Biochemist: The target is a DUF2202 domain-containing protein from Hyphomicrobiales, and the binder is a nanobody of 116 residues.

Target sequence: MQHHIESSCGGNGRGGRRAQGCAGVTAPHDIASPLSPAALSAVIEALEDEYHARAFYRAILERFPGAKPFSHIVEAESRHAAALERVLAAYAVPVPSDRHAGSEEIRRSVPAALACACEIAAQAEIDNVSLYEDKLLPRVAGYQAIESVFSRLMQASRDRHLPAFQRCAARG

Starting nanobody: QLQLVESGGGLVQAGGSMRLSCAASGSISTLVIGWHRQAPGKQRELVAAIRSGITNYDDSVKGRFTISRDNTKNTVYLQMNSLKVEDTAVYYCARTYGLFSSAAYWGQGTQVTVSS

Computed backbone of the complex, before any changes:
């Protein structure tokens, strides 16, 4: 299913064309090469960030059962983690375990007031958007499928999660 | 963006202790602040990071270094004990995207030199 060849058949270096099998080139998503070290590190960093966010939001829900927006957004974090895990699987990279699941340190970090938890979460979503824009997207340039996944995750943080946490924080 | 100013570096004998301070120009209560270091000829590497009460340490410093913060002073500290010559580096206070994530920006750095 996954991988691609970056070359148009007419404009490419000789070795790249040969390695890519360019007859009838149609989709950039069919890149056959393994993840570069930079791209691999970016996907792992994104996944670790999603795992941490999920663990933190779950710990908040233990303290504040059913609290919105955490109850909805924690489910989104699971879908984001799954999307990144599928990227690793598509490139035959072992998926790391979620080392943040069940963390007592994270549980101890949960603030006593829900509004404070929402302030921390809002900042984490701002930081997540900046992470994708400034560091992660540049490292996956040319991996169009990964660029698409990163962009969707960043947009969810910026356009859905952040405003929800900001509204929660403002309720005081 | 916050200004981050490191202080507290200098010369120390191996086995000694030193405390670095990172003064921030504004509130750090929701932020991740970390310490990174760059030894001569090496890439800058994460040493420790903190958000609220959650910490992360590089394996090479676990048990010897402690990161902490004082939100009322907008300051993050790195207590370094049992210092080794290989801890010699420029230490940078950094605003990071997450506890395990890349730095967004850094201060100007403070030199720590550990002599044998």
């Amino acid at each position: 299913m996954q991988h691609h060849i970056e070359s148009s058949c007419g404009g490419n270096g000789r070795g790249g064309r040969r390695a890519q099998g360019c007859a009838g080139v149609t989709a950039p998503h069919d890149i056959a090469s393994p993840l570069s070290p930079a791209a691999l590190s970016a996907v792992i960093e994104a996944l670790e960030d999603e795992y941490h966010a999920r663990a933190f939001y779950r710990a908040i829900l233990e303290r504040f059962p059913g609290a919105k927006p955490f109850s909805h957004i924690v489910e989104a974090e699971s879908r984001h983690a799954a999307a990144l895990e599928r990227v690793l699987a598509a490139y035959a990279v072992p998926v790391p375990s979620d080392r943040h699941a069940g963390s007592e340190e994270i549980r101890r970090s949960v603030p006593a007031a829900l509004a404070c938890a929402c302030e921390i979460a809002a900042q984490a979503e701002i930081d997540n958007v900046s992470l994708y824009e400034d560091k992660l997207l540049p490292r996956v340039a040319g991996y169009q499928a990964i660029e698409s996944v990163f962009s969707r995750l960043m947009q969810a943080s910026r356009d859905r999660h952040l405003p929800a946490f900001q509204r929660c924080a403002a309720r005081g | 963006q916050l200004q981050l100013v490191e202080s507290g570096g200098g010369l120390v004998q191996a086995g000694g202790s030193m405390r670095l301070s990172c003064a921030a120009s504004g509130s750090i209560s929701t932020l991740v602040i970390g310490w990174h270091r760059q030894a001569p000829g090496k890439q800058r590497e994460l040493v420790a990071a903190i958000r609220s009460g959650i910490t992360n340490y590089d394996d090479s410093v676990k048990g010897r270094f402690t990161i902490s913060r004082d939100n009322t002073k907008n300051t993050v500290y790195l207590q370094m004990n049992s210092l080794k010559v290989e801890d010699t580096a420029v230490y940078y206070c950094a605003r990071t995207y997450g506890l395990f994530s890349s730095a967004a920006y850094w201060g100007q750095g403070t030199q720590v030199t550990v002599s044998s």

What is the site like?

Structural biologist: It is mostly helical and rich in acidic residues, including E45, D49, E105, D127 and D134. Among them lie H52 and the hydrophobic F56, I106, I120 and L131, while R99 and H100 sit in a loop. All three nanobody CDRs reach this surface. Numbering is sequential along each chain, with no antibody scheme. Structures and outcomes alike are computed, and no experiment backs them.

Biochemist: What does I54→L do in the binder's CDR2?

Structural biologist: Predicted affinity increases. Leucine rests against the target's I106 and S109, as isoleucine does, but the pose shifts and binder R51 gains contact with target A124. Moving the side-chain branch away from the backbone may let the loop settle more comfortably. This mutant becomes the parent, the design on which further replacements are made.

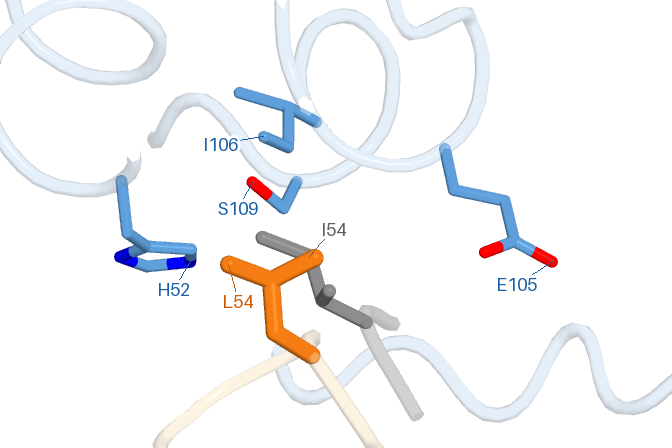
I54→L, with the old side chain gray, the new one orange, and target H52, E105, I106 and S109 blue. Throughout, dashed lines are the polar contacts of just the one model drawn; the text goes by what most predictions agree on, which may be fewer bonds.

Biochemist: And I33→M in CDR1?

Structural biologist: It ranks lower, so I33 stays. Neither side chain has a steady contact with the target, yet the pose moves and binder T30 loses target E119. The effect is presumably indirect, perhaps through how the loop is supported.

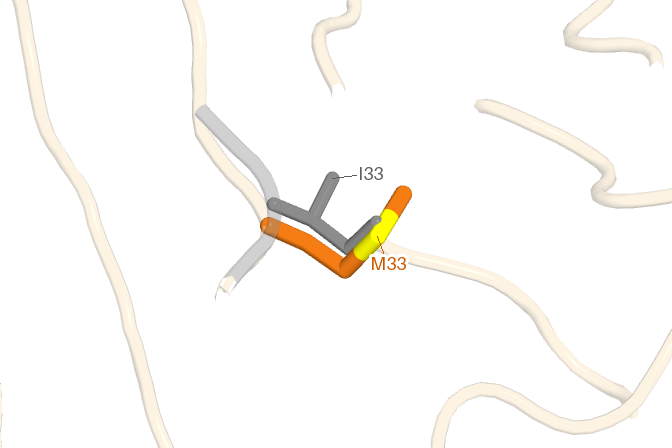
I33→M, with no target residue close enough to be drawn.

Biochemist: What about L31→K in CDR1 together with G53→D in CDR2?

Structural biologist: The pair is expected to reduce affinity greatly, and the parent stands. L31 lies against target Q123, whereas lysine finds no steady partner. Aspartate, like glycine, only grazes target S109. The pose shifts, and binder S102 loses a hydrogen bond to target E45 and its contact with K135. Either replacement could be responsible.

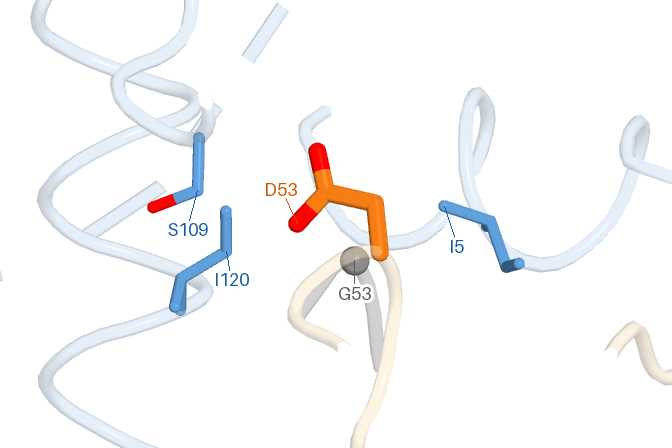
G53→D near target I5, S109 and I120, with the old binder laid onto the new pose.

Biochemist: How does Y97→L fare in CDR3?

Structural biologist: Predicted affinity decreases sharply, and tyrosine is kept. It lies across the target's S130, L131, D134 and K135 and hydrogen-bonds to D134. With leucine, the nanobody cannot be placed with confidence. This helical patch probably suits a broad ring with a polar tip, and leucine offers neither.

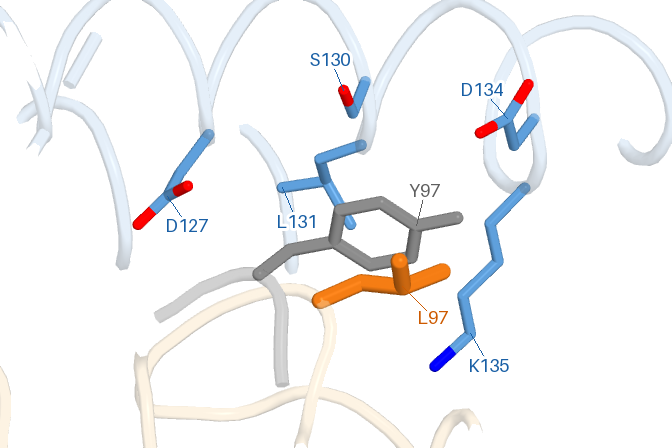
Y97→L beside target D127, S130, L131, D134 and K135.

Biochemist: Suppose T30→N is combined with I33→M in CDR1?

Structural biologist: That mutant is inferior by the score and is set aside. T30 nestles against target E119, I120 and Q123, while asparagine merely brushes Q123. Position 33 still has no steady contact. Binder R51 also loses target A124 and a salt bridge to D127, and binder F100 loses target E48. Since I33→M ranks lower by itself, the cost of asparagine is unclear.

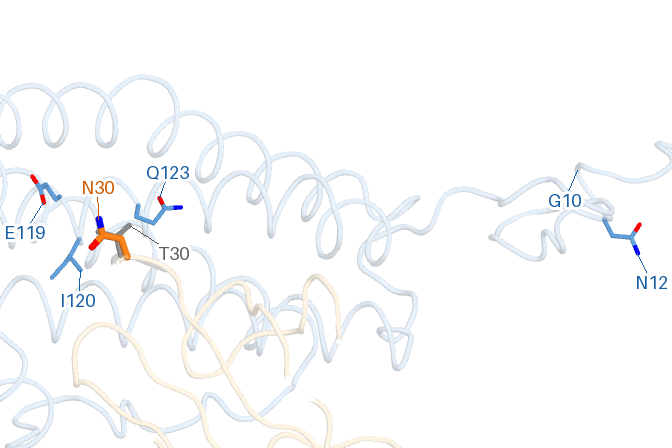
T30→N with target G10, N12, E119, I120 and Q123.

Biochemist: What happens with I50→N in CDR2?

Structural biologist: It is predicted to be helpful, and it joins L54 in the parent. Neither residue at 50 steadily touches the target, but the pose shifts. Neighbouring R51 now leans on target F56 and hydrogen-bonds to S109, giving up A124 and its salt bridge to D127, while binder S101 loses its packing against target L131. The gain may come from the new seat of R51, since arginine's flat end suits an aromatic neighbour.

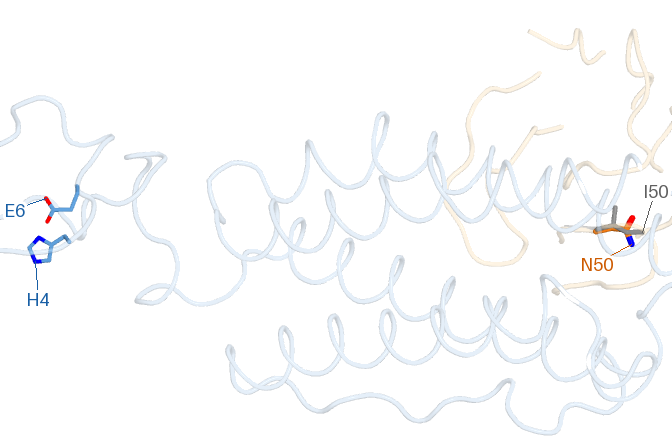
I50→N with target H4 and E6.

Biochemist: And R95→F in CDR3?

Structural biologist: This ranks far lower, so R95 remains. Arginine forms a salt bridge with target D127, and the phenylalanine mutant has no reliable modelled placement. An uncharged ring would leave that carboxylate without its partner, which plausibly explains the loss.

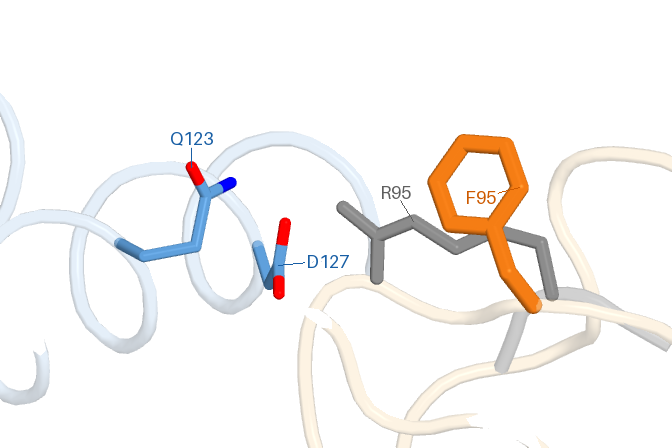
R95→F near target Q123 and D127, with the mutant laid onto the parent's pose.

Biochemist: What about R95→N with S101→R, in the same loop?

Structural biologist: Predicted affinity decreases steeply, and neither is kept. In the parent, R95 pairs with target D127, and S101 lightly touches target E45, D49 and L131. The mutant's pose is too uncertain to assign contacts. That fits a need for positive charge at 95, though arginine at 101 may bring trouble of its own.

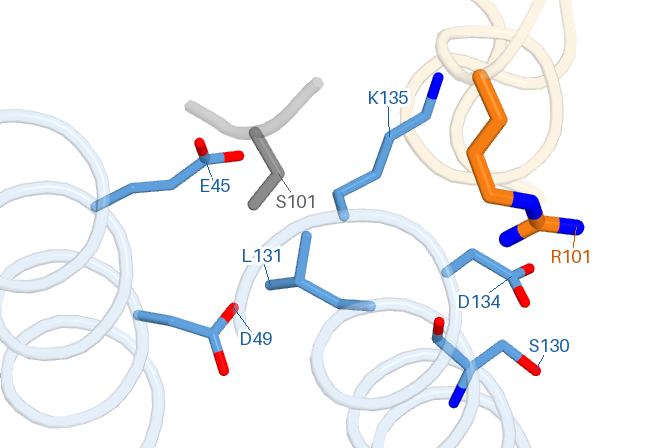
S101→R near target E45, D49, S130, L131, D134 and K135, overlaid on the parent's pose.

Biochemist: Back in CDR2, what does G53→Y do?

Structural biologist: It is predicted to be very harmful, so glycine stays. Glycine skims target E105 and S109. Tyrosine makes fuller contact with S109, but binder R51 loses both its hydrogen bond to that residue and its contact with target F56. A side chain here may crowd R51 or restrict a backbone shape that glycine allows.

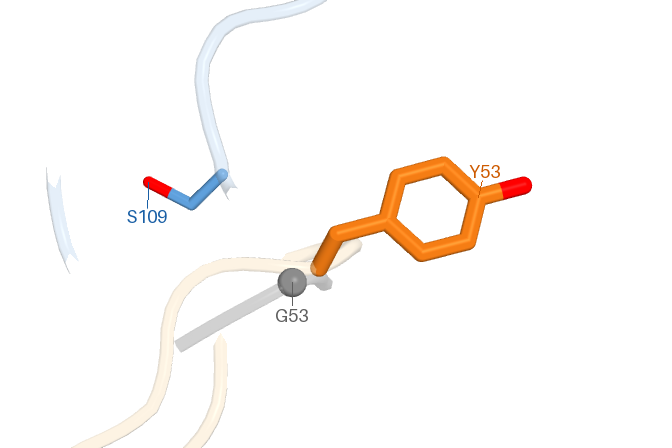
G53→Y beside target S109.

Biochemist: And L54→I, restoring the starting residue now that N50 is present?

Structural biologist: The mutant ranks much lower, and leucine is retained. Leucine contacts target E105, I106 and S109, whereas isoleucine meets F56 and S109. Binder L99 gains target H52, but binder R51 again loses F56 and its hydrogen bond to S109. Leucine is thus favored with either residue at 50, probably for its shape, since the two isomers are similarly hydrophobic.

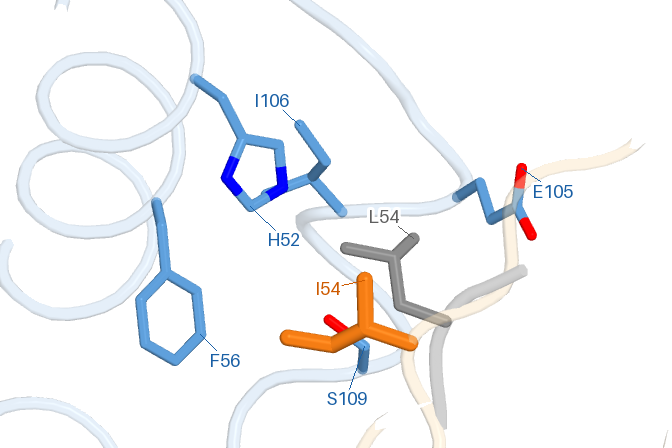
L54→I among target H52, F56, E105, I106 and S109.

Biochemist: How about L31→V in CDR1 plus A103→S in CDR3?

Structural biologist: Together they are expected to reduce affinity substantially, and both are dropped. The parent's L31 meets target Q123, and its A103 just reaches target K135. No dependable pose emerges for the mutant. Valine may be too short for Q123, but its effect cannot be separated from serine's.

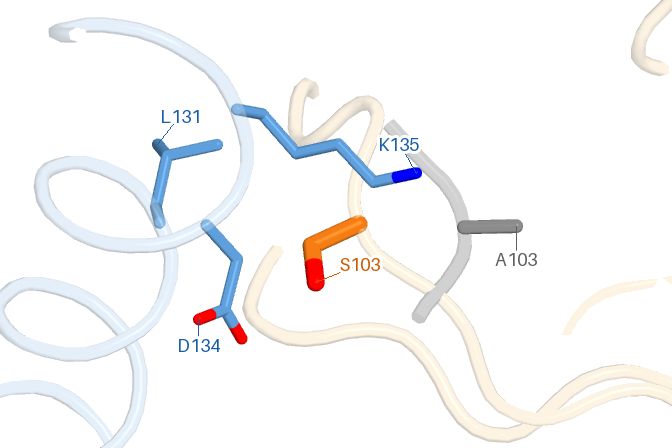
A103→S near target L131, D134 and K135, with the mutant laid onto the parent's pose.

Biochemist: What comes of T55→H in CDR2 with S102→I in CDR3?

Structural biologist: It is far inferior by the score, leaving the parent unchanged. Histidine hydrogen-bonds to target E105, which threonine hardly reaches in the parent. Isoleucine keeps contact with target K135 but loses serine's backbone and side-chain hydrogen bonds to E45. Elsewhere, binder T30 gains target I120 and binder S101 bonds to E45, while binder R51 loses target F56, S109 and I120. The new bonds apparently cannot offset these losses, though neither replacement can be blamed alone.

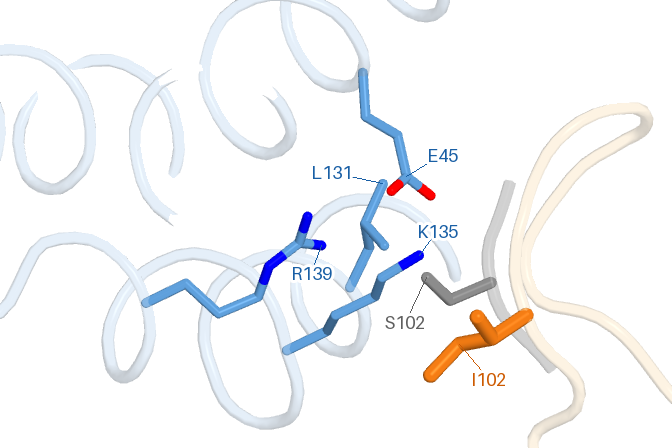
S102→I with target E45, L131, K135 and R139.

Biochemist: And L31→M by itself in CDR1?

Structural biologist: Predicted affinity decreases, so L31 stays. Both side chains sit against target Q123, and the contacts do not explain the difference. Methionine's greater flexibility is one possible cost.

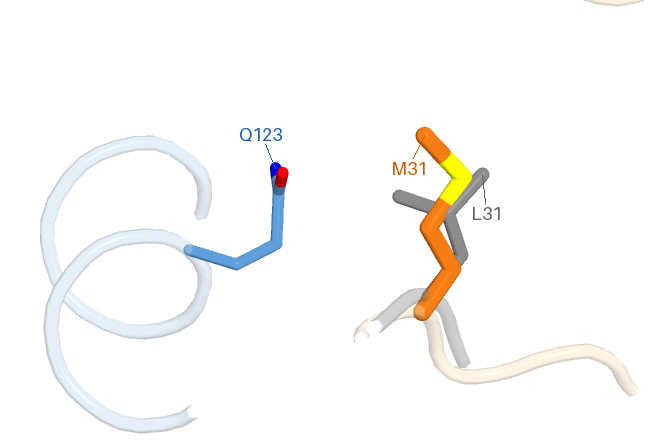
L31→M beside target Q123.

Biochemist: What does Y97→W do in CDR3?

Structural biologist: It ranks lower and is not adopted. Tryptophan keeps target S130 and L131 and adds D127, but gives up K135 and D134, including the hydrogen bond. Binder T55 gains hydrogen bonds to target E105. The penalty is smaller than with leucine, suggesting that an aromatic ring does part of the job and tyrosine's shape and hydroxyl do more.

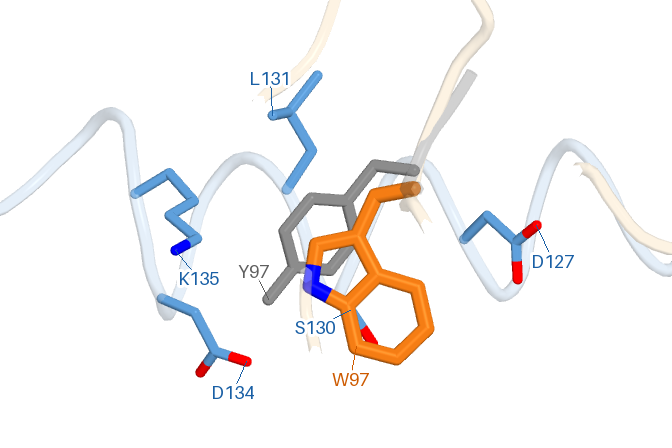
Y97→W against target D127, S130, L131, D134 and K135.

Biochemist: What about G53→L in CDR2 with Y97→D in CDR3?

Structural biologist: The combination is predicted to be strongly harmful, and the parent stands. The mutant has no trustworthy pose to compare with glycine's light touch on target E105 and S109, or tyrosine's broad contact around L131. Aspartate would put negative charge near target D127 and D134, and leucine adds bulk at 53, so both may contribute.

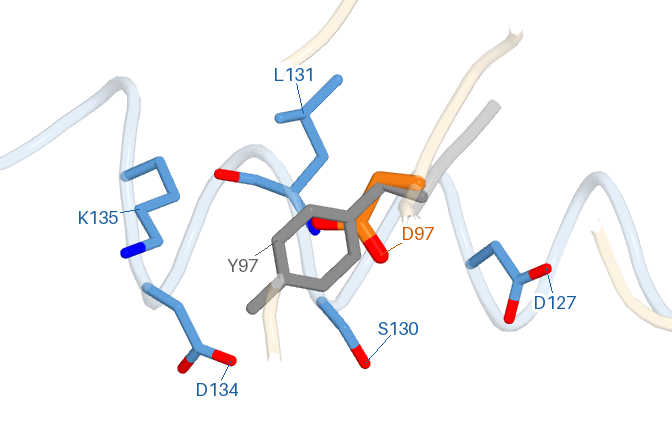
Y97→D near target D127, S130, L131, D134 and K135, overlaid on the parent's pose.

Biochemist: And F100→Y with S101→V, both in CDR3?

Structural biologist: This pair is expected to enhance affinity, and both enter the parent. Tyrosine keeps phenylalanine's contacts with target E48, H52, R99 and H100. Valine fits against target E45, D49 and L131, which serine only brushes, and binder Y97 gains target D127. Better filling at 101 is a reasonable explanation, but neither replacement appears alone, so the credit belongs to the pair.

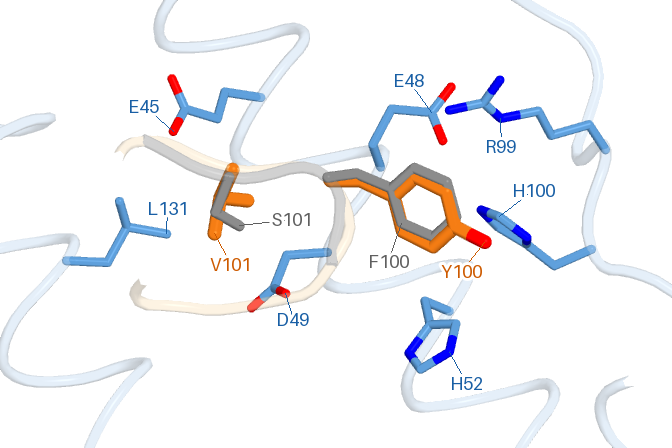
F100→Y and S101→V with target E45, E48, D49, H52, R99, H100 and L131.

Biochemist: How does Y97→L with S102→N fare in that loop?

Structural biologist: It ranks far lower, and neither is carried forward. In the parent, Y97 hydrogen-bonds to target D134 and S102 to target E45, while the mutant cannot be positioned reliably. Y97→L alone has the same effect in an earlier parent, so this says little about asparagine at 102.

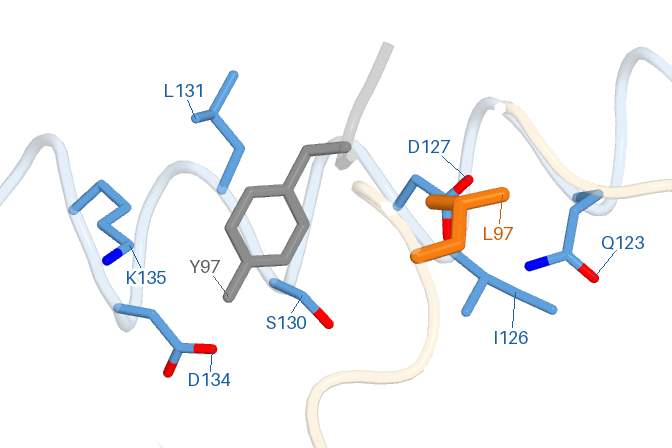
Y97→L near target D127, S130, L131, D134 and K135, with the mutant laid onto the parent's pose.

Biochemist: Which design is best overall?

Structural biologist: The one carrying I50→N, I54→L, F100→Y and S101→V. It ranks far higher than the start, and its interface is predicted with confidence.

Final nanobody: QLQLVESGGGLVQAGGSMRLSCAASGSISTLVIGWHRQAPGKQRELVAANRSGLTNYDDSVKGRFTISRDNTKNTVYLQMNSLKVEDTAVYYCARTYGLYVSAAYWGQGTQVTVSS

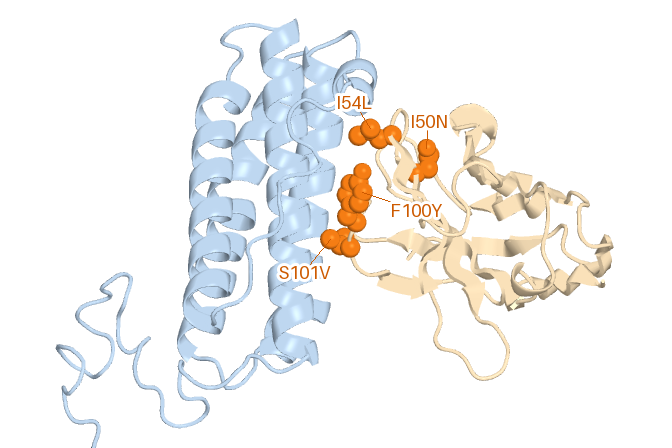
The whole final complex, with the target pale blue, the binder pale orange and the side chains that differ from the start as orange spheres.

Biochemist: So what does this target want from a binder?

Structural biologist: The predictions favor a CDR3 that gives the target's acidic residues specific partners: arginine at 95 for D127, tyrosine at 97 for D134 and the surface around L131, and serine at 102 for E45, although serine is only replaced in pairs. They also favor tyrosine at 100, by target H52 and H100, together with a compact valine at 101.

In CDR2, they favor leucine at 54 against target I106, glycine at 53 and asparagine at 50, an arrangement in which binder R51 reaches target F56 and S109. In CDR1, the preferred design keeps T30 and L31 against target Q123, with I33 making no steady contact itself.

They argue against removing the charge at 95, exchanging the tyrosine at 97, adding bulk at 53, or using isoleucine at 54 or methionine at 31 or 33. A new local contact is no guarantee of higher predicted affinity, especially when R51 loses its partners along the way.